# Mutating a nanobody against CsgC

The nanobody covers a face of the curli assembly protein CsgC, from Sphingomonadales, where neighbouring strands display leucines among charged side chains, with loops at the margins. All structures and outcomes here are computed rather than measured: each change in binding reflects how a structure prediction model rates that variant's interface.

Target sequence: MILPSCLAALLLPFASSTVPAMSDLPDALTLEVRQQGDTLEIQLIGDSPRTQQVSYLLEVTGQSSSRHRGKTTLAAHARTVLSTVRTTPGKSWCVRLLAEEEGREPYEILEGSCDAEG

Starting nanobody: QVQLVESGGGLVQAGGSLRLSCAASGRTSSILSSGWFRQAPGKERDIVAAISSNERYTYYADSVKGRFTISRDNAKNTVYLQMNSLKPEDTAVYYCNAKVFNSRAFSYETSWGQGTQVTVSS

In silico complex, binder last:
């Protein structure tokens, strides 16, 4: 009977065959970058489907450079602005986010002209 | 520690193609992004292309846009540079690099390969 296979499939989800890998989840940390006139505004956004601790390093390079570090707990389903940086972009700019979430490999989000000097 | 080895360089006629490979070994799961750079005789090392490990960020220098393609095979820990429509001015030593996560410092370090020669004859 095909229905007994459906019941077995329900037991198989308990073995996590239907649970997506952590690498398949959307990034809990993202960047919103806006340029208005001679101001570059960067917002680091936390938005996680689960409560978790995250760590981050936000580097902003333009006319000058700045680094912004944090380690914080994101509540599930609560969009949070973790950092807002306003700077002068200059001729070229780079925004680099280094991020670590629980149970996932660290990742990087890049905006602008990054790695020009290596 | 991450080690990078470039391969695929050589001599090719103008208009031809080459594919460079950058094979990574060691702590490869810690690689955040990779790039290709080149240095011609008497010139500074310049960026050619870059790619993040999740492949959502790519960058190309204006001089290679539309001719070169960076890509990555995460299963092989290898980054590629497909170079088409090669010109004599593409002659250089090509280096790959990687930005490698340092969890202890919560930072990154840059690792470089030894380079591979590409020579484009007219």
């Amino acid at each position: 009977m095909i229905l007994p296979s459906c019941l077995a499939a329900l037991l198989l989800p308990f073995a996590s065959s239907t649970v997506p890998a952590m690498s398949d989840l959307p990034d809990a940390l993202t960047l919103e970058v806006r340029q208005q006139g001679d101001t570059l505004e960067i917002q680091l956004i936390g938005d996680s489907p689960r409560t978790q601790q995250v760590s981050y390093l936000l580097e902003v390079t333009g006319q000058s450079s700045s680094r912004h570090r944090g380690k914080t707990t994101l509540a599930a389903h609560a969009r949070t602005v973790l950092s807002t940086v306003r700077t002068t972009p200059g001729k070229s700019w780079c925004v680099r986010l280094l991020a670590e979430e629980e149970g996932r490999e660290p990742y990087e989000i890049l905006e602008g002209s990054c790695d020009a000097e290596g | 520690q991450v080690q990078l080895v470039e391969s695929g360089g050589g001599l090719v006629q103008a208009g031809g193609s080459l594919r460079l490979s950058c094979a990574a070994s060691g702590r490869t799961s810690s690689i955040l992004s990779s790039g290709w750079f080149r240095q011609a005789p008497g010139k500074e090392r310049d960026i050619v292309a870059a790619i993040s490990s999740n492949e959502r960020y790519t960058y190309y220098a204006d001089s290679v846009k539309g001719r070169f393609t960076i890509s990555r095979d995460n299963a092989k820990n290898t980054v590629y540079l497909q170079m088409n429509s090669l010109k004599p001015e593409d002659t250089a030593v090509y280096y790959c690099n990687a930005k490698v996560f340092n969890s202890r410092a919560f930072s990154y370090e840059t690792s470089w390969g030894q380079g591979t020669q590409v020579t484009v004859s007219s």

Numbering runs sequentially along each chain, not by an antibody scheme. Each round mutates the parent, the best design so far.

## Round 1: serine 107 to asparagine

Predicted affinity is about unchanged, so the parent stays. In the binder's CDR3, Ser107 only grazes target Leu57, Arg69 and Leu98. Asparagine hydrogen-bonds to target Arg67, but binder Ala105 loses its backbone hydrogen bond to target Arg69, perhaps cancelling the gain.

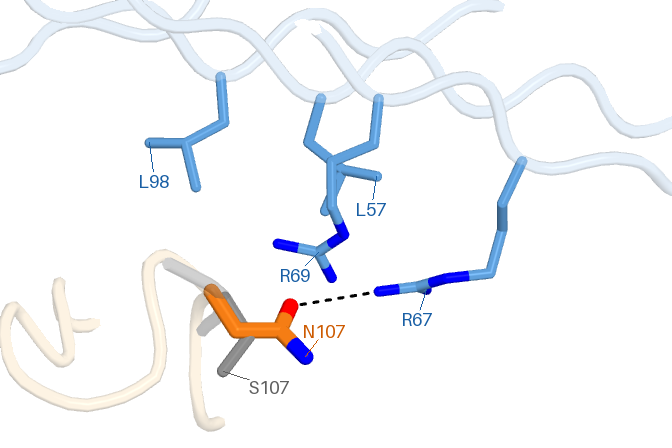
Serine 107 to asparagine near target Leu57, Arg67, Arg69 and Leu98, with the old side chain gray, the new one orange and the target blue. Here and below, any dashes link polar atoms that lie close in one sampled model; some don't hold up in repeat predictions, and the text doesn't count them.

## Round 2: serine 33 to alanine, tyrosine 57 to phenylalanine, phenylalanine 101 to threonine, phenylalanine 106 to tyrosine

The variant scores far below the parent and is dropped. In the parent, binder Ser33 hydrogen-bonds to target Glu108, Tyr57 bonds to the target's backbone, and both phenylalanines rest on target Leu98. The model cannot place the variant reliably, and no single mutation can be blamed.

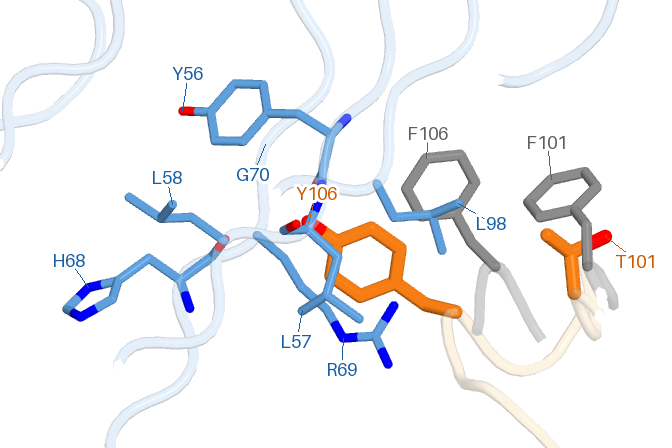
Phenylalanine 106 to tyrosine and phenylalanine 101 to threonine, overlaid on the parent's pose near target Leu57, Arg69 and Leu98.

## Round 3: serine 107 to valine

Predicted affinity is far lower, and the mutation is discarded. Serine's light contacts give way to an uncertain binding mode. Since asparagine is tolerated, valine's branching next to the backbone may be what suits this CDR3 position poorly.

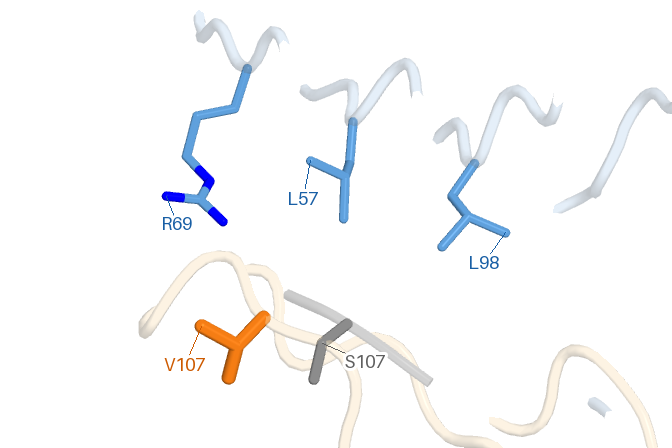
Serine 107 to valine beside target Leu57, Arg69 and Leu98.

## Round 4: tyrosine 57 to leucine

This mutation is predicted to destabilize the complex greatly and is not kept. The CDR2 tyrosine lies against target Leu110 and hydrogen-bonds to the backbone of target Gly112 and Cys114. Leucine offers neither ring nor hydroxyl, which may explain why no dependable pose emerges.

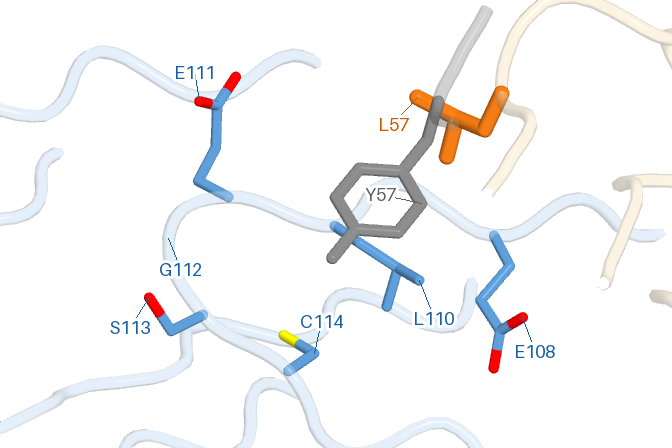
Tyrosine 57 to leucine near target Leu110, Gly112 and Cys114.

## Round 5: tyrosine 108 to phenylalanine

The variant scores far below the parent, which stands. Binder Tyr108, in CDR3, sits against target Glu59 and Arg96 and hydrogen-bonds to the glutamate. Removing only the hydroxyl leaves the docking uncertain, suggesting that this charged spot wants a polar tip on the ring.

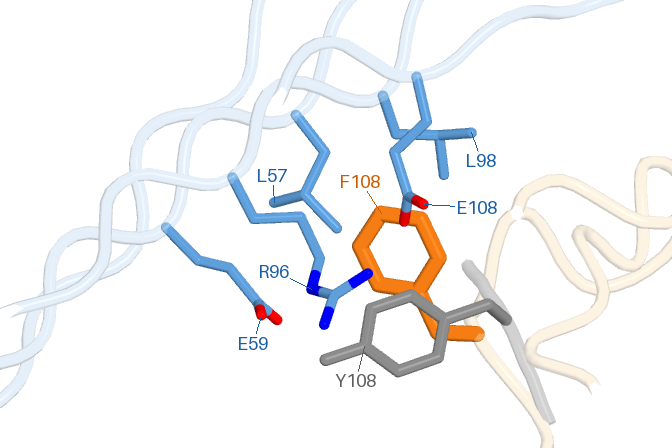
Tyrosine 108 to phenylalanine, overlaid on the parent's pose near target Glu59 and Arg96.

## Round 6: phenylalanine 106 to tryptophan

Predicted affinity falls sharply, so phenylalanine stays. This CDR3 ring nestles among target Ser55, Tyr56, Leu57, Leu98, Ala99 and Glu100, while its backbone bonds to target Arg69. Tryptophan yields no trustworthy arrangement, possibly because its larger ring fits the site poorly.

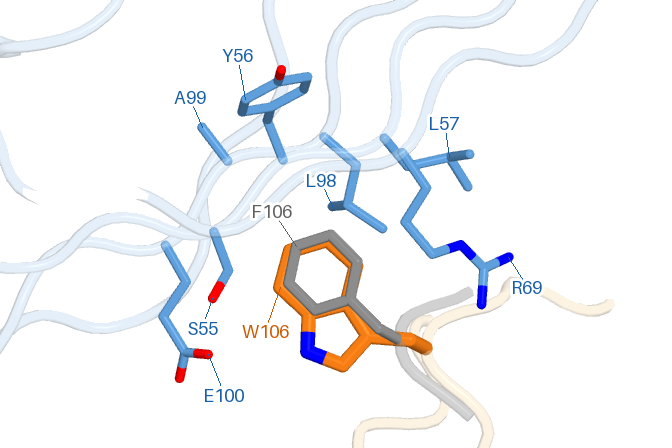
Phenylalanine 106 to tryptophan among target Ser55, Tyr56, Leu57, Leu98 and Glu100.

## Round 7: serine 107 to glycine

Glycine scores above the parent and is carried forward. Like serine, it merely brushes target Leu57 and Leu98. Elsewhere, binder Phe37 shifts from target Gly118 to Glu117, and binder Lys99 meets target Arg96 despite their like charges. These contacts do not explain the gain; extra backbone freedom might.

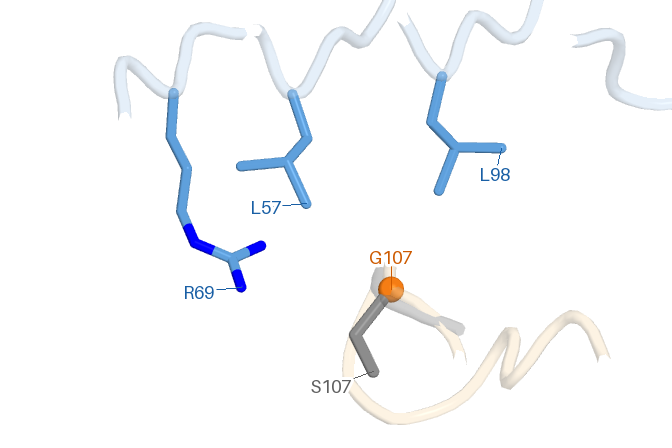
Serine 107 to glycine near target Leu57, Arg69 and Leu98.

## Round 8: leucine 32 to tryptophan

The mutation is predicted to destabilize the complex severely and is dropped. Binder Leu32, in CDR1, rests against target Leu98 and Glu108. With tryptophan the model finds no convincing placement, perhaps for lack of room against these strands.

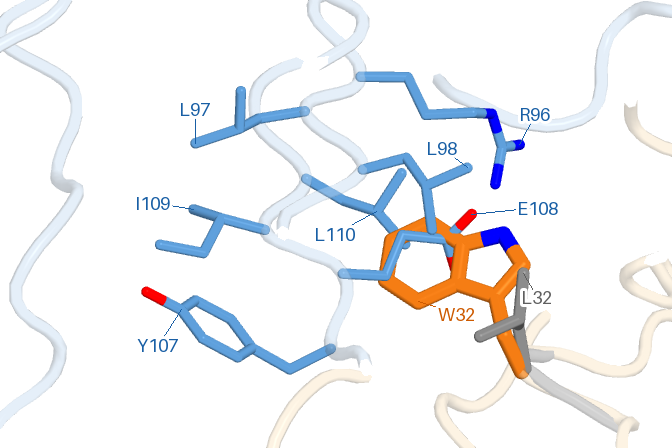
Leucine 32 to tryptophan, overlaid on the parent's pose near target Leu98, Tyr107 and Glu108.

## Round 9: alanine 105 to threonine

The variant scores level with the parent and is not adopted. Both residues at this CDR3 position bond to target Arg69 through the backbone, so the side chain probably matters little.

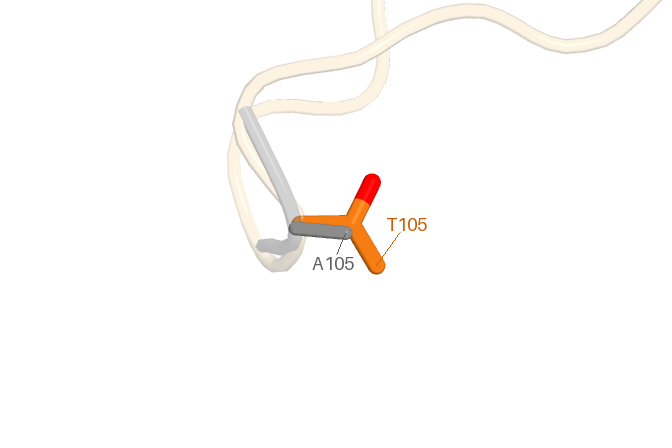
Alanine 105 to threonine, with no target residue close enough to draw.

## Round 10: serine 33 to arginine, threonine 58 to isoleucine, serine 103 to arginine, alanine 105 to threonine

Predicted affinity is higher, and all four mutations enter the parent. In CDR1, Arg33 replaces serine's hydrogen bond to target Glu108 with salt bridges to Glu108 and Asp115, and touches Leu110, though it also approaches the like-charged Arg96. In CDR3, Arg103 pairs with target Glu100, where serine had no stable contact.

Binder position 58 still makes no lasting contact, and Thr105 keeps its backbone bond. Binder Tyr57 trades its bond to target Gly112 for bonds to Asp115. Charge pairing plausibly helps, but the gain belongs to the set.

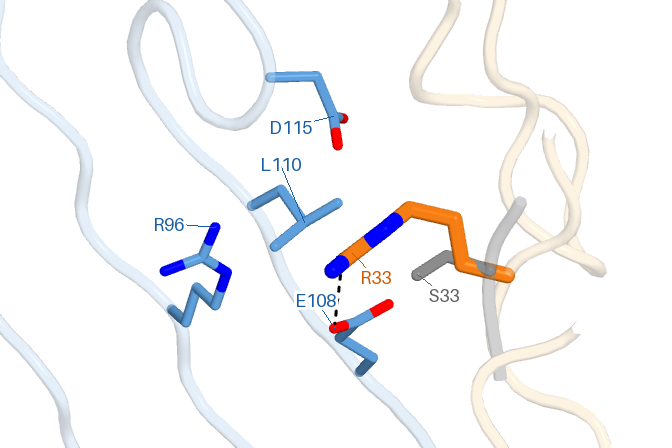
Serine 33 to arginine near target Arg96, Glu108, Leu110 and Asp115.

## Round 11: arginine 33 to phenylalanine

Predicted affinity holds steady, and arginine is retained. Phenylalanine gives up the salt bridges and lies against target Leu110, Asp115 and Ala116. Added packing and relief from target Arg96 may compensate, so a positive charge does not appear essential here.

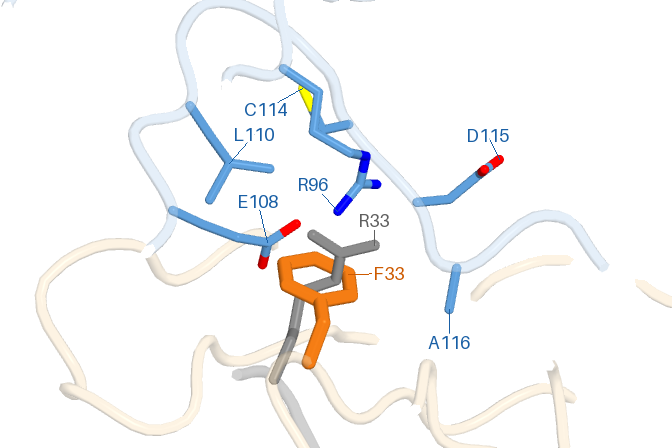
Arginine 33 to phenylalanine near target Glu108, Leu110, Asp115 and Ala116.

## Round 12: glycine 107 to aspartate

Aspartate is predicted to stabilize the complex, and this variant becomes the parent. Glycine only skims target Leu98, whereas aspartate contacts target Leu57 and forms salt bridges with Arg67 and Arg96. Binder Tyr108 loses its hold on target Glu108, but the charge match apparently outweighs that. Neutral asparagine also reaches Arg67 in round 1 without a gain, which points to the negative charge, although the parents differ.

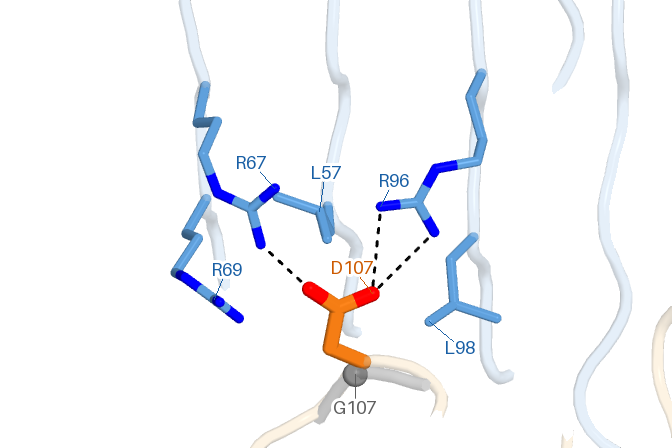
Glycine 107 to aspartate near target Leu57, Arg67 and Arg96.

## Round 13: serine 29 to valine

The variant scores below the parent and is set aside. The CDR1 serine has a glancing contact with target Glu105, while valine has no steady partner, and binder Leu32 slips off target Tyr107. Such small changes do not clearly account for the drop.

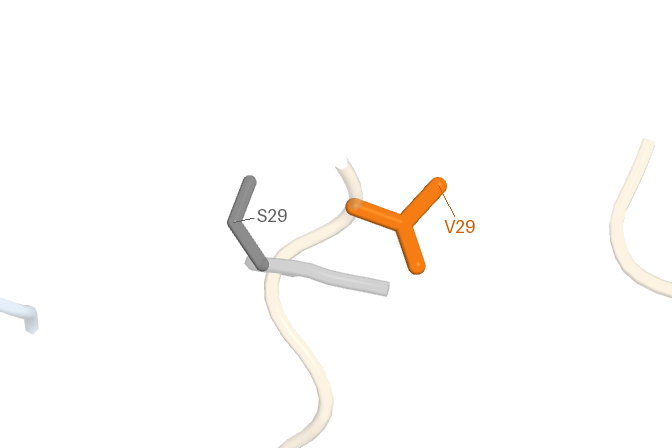
Serine 29 to valine, with the old binder overlaid on the new pose and no target residue close enough to draw.

## Round 14: arginine 33 to leucine, phenylalanine 101 to methionine, phenylalanine 106 to tryptophan, aspartate 107 to glycine

Predicted affinity is much lower, and the set is rejected. The binder shifts, and the salt bridges from its positions 33 and 107 disappear. Leu33 touches target Leu110 and Ala116, and Met101 preserves packing on target Leu98 and Pro106. Trp106 occupies phenylalanine's site but loses the backbone bond to target Arg69. Rounds 6 and 12 make Trp106 and Gly107 suspects, though neither is isolated here.

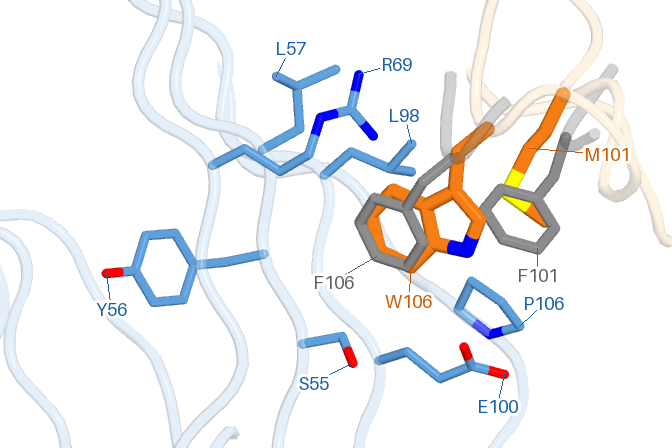
Phenylalanine 106 to tryptophan and phenylalanine 101 to methionine near target Leu57, Arg69, Leu98 and Pro106.

## Round 15: tyrosine 59 to arginine

The variant scores on a par with the parent, so tyrosine remains. The CDR2 ring lies on target Asp115 and Ala116; arginine instead meets Ser113 and Cys114, bonding to the latter's backbone. Binder Tyr57 meanwhile lets go of target Asp115, so the exchange seems even.

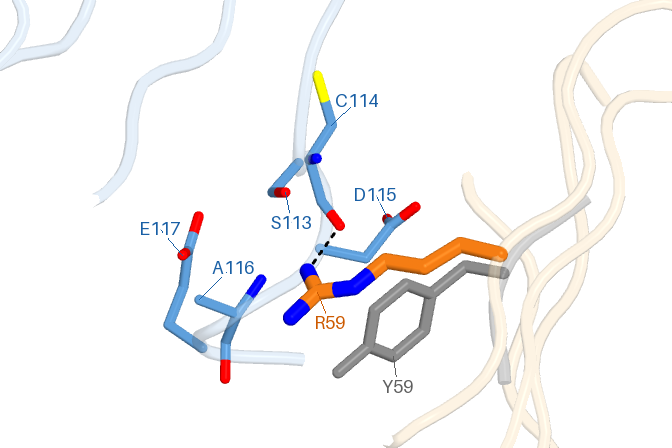
Tyrosine 59 to arginine beside target Ser113, Cys114, Asp115 and Ala116.

## Round 16: asparagine 54 to phenylalanine

The mutation is predicted to leave stability about the same and is not kept. The CDR2 asparagine hardly reaches target Glu108, while phenylalanine settles against both Tyr107 and Glu108. The extra contact brings no evident benefit.

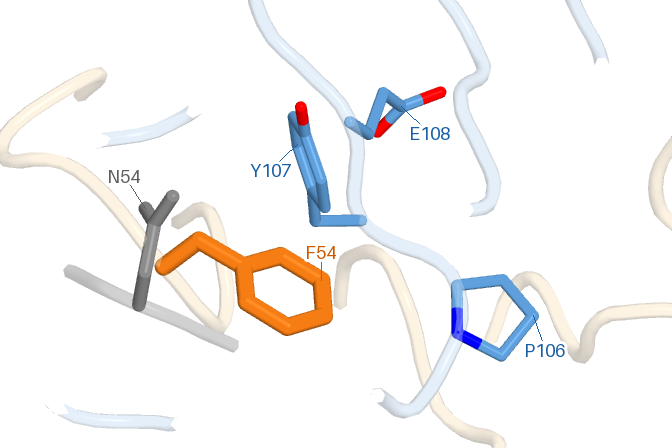
Asparagine 54 to phenylalanine near target Pro106, Tyr107 and Glu108.

## Round 17: tyrosine 57 to alanine

Alanine scores far below the parent and is discarded. Tyrosine lies against target Leu110, Cys114 and Asp115 and hydrogen-bonds to the last two. Alanine keeps none of this, and binder Arg33 also loses its bridge to target Asp115. Together with round 4, this suggests that the tyrosine anchors the target's loop.

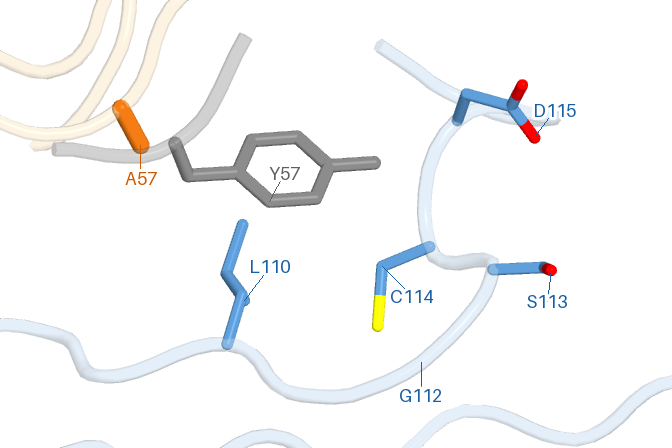
Tyrosine 57 to alanine near target Leu110, Cys114 and Asp115.

## The final design

The best design comes from round 12 and differs from the start by Arg33, Ile58, Arg103, Thr105 and Asp107. Its predicted affinity is far higher than the starting nanobody's, and its interface is modelled with confidence.

Final nanobody: QVQLVESGGGLVQAGGSLRLSCAASGRTSSILRSGWFRQAPGKERDIVAAISSNERYIYYADSVKGRFTISRDNAKNTVYLQMNSLKPEDTAVYYCNAKVFNRRTFDYETSWGQGTQVTVSS

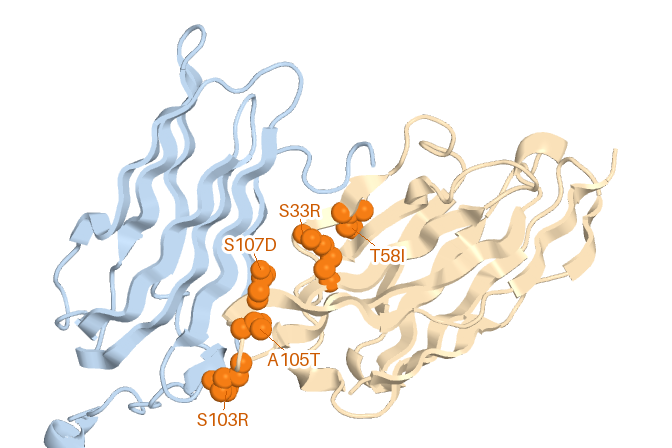
The final complex, with the target pale blue, the binder pale orange and side chains that differ from the start as orange spheres.

## What this target wants

The predictions favor a hydrophobic core on target Leu57 and Leu98, supplied by binder Phe106 with Leu32 and Phe101 alongside. They favor tyrosine at binder position 57, against target Leu110 and the loop beyond it, and at position 108, beside target Arg96.

Around that core, the clearest preference is for aspartate at binder position 107, facing target Arg67 and Arg96. Arginines at 33 and 103 match the target's acidic residues, but they arrive within a set, and phenylalanine serves about equally at 33. Binder positions 54, 59 and 105 tolerate the replacements tried.

The predictions argue against tryptophan at binder positions 32 or 106, valine at 29 or 107, small or aliphatic replacements for Tyr57, and removing the hydroxyl of Tyr108.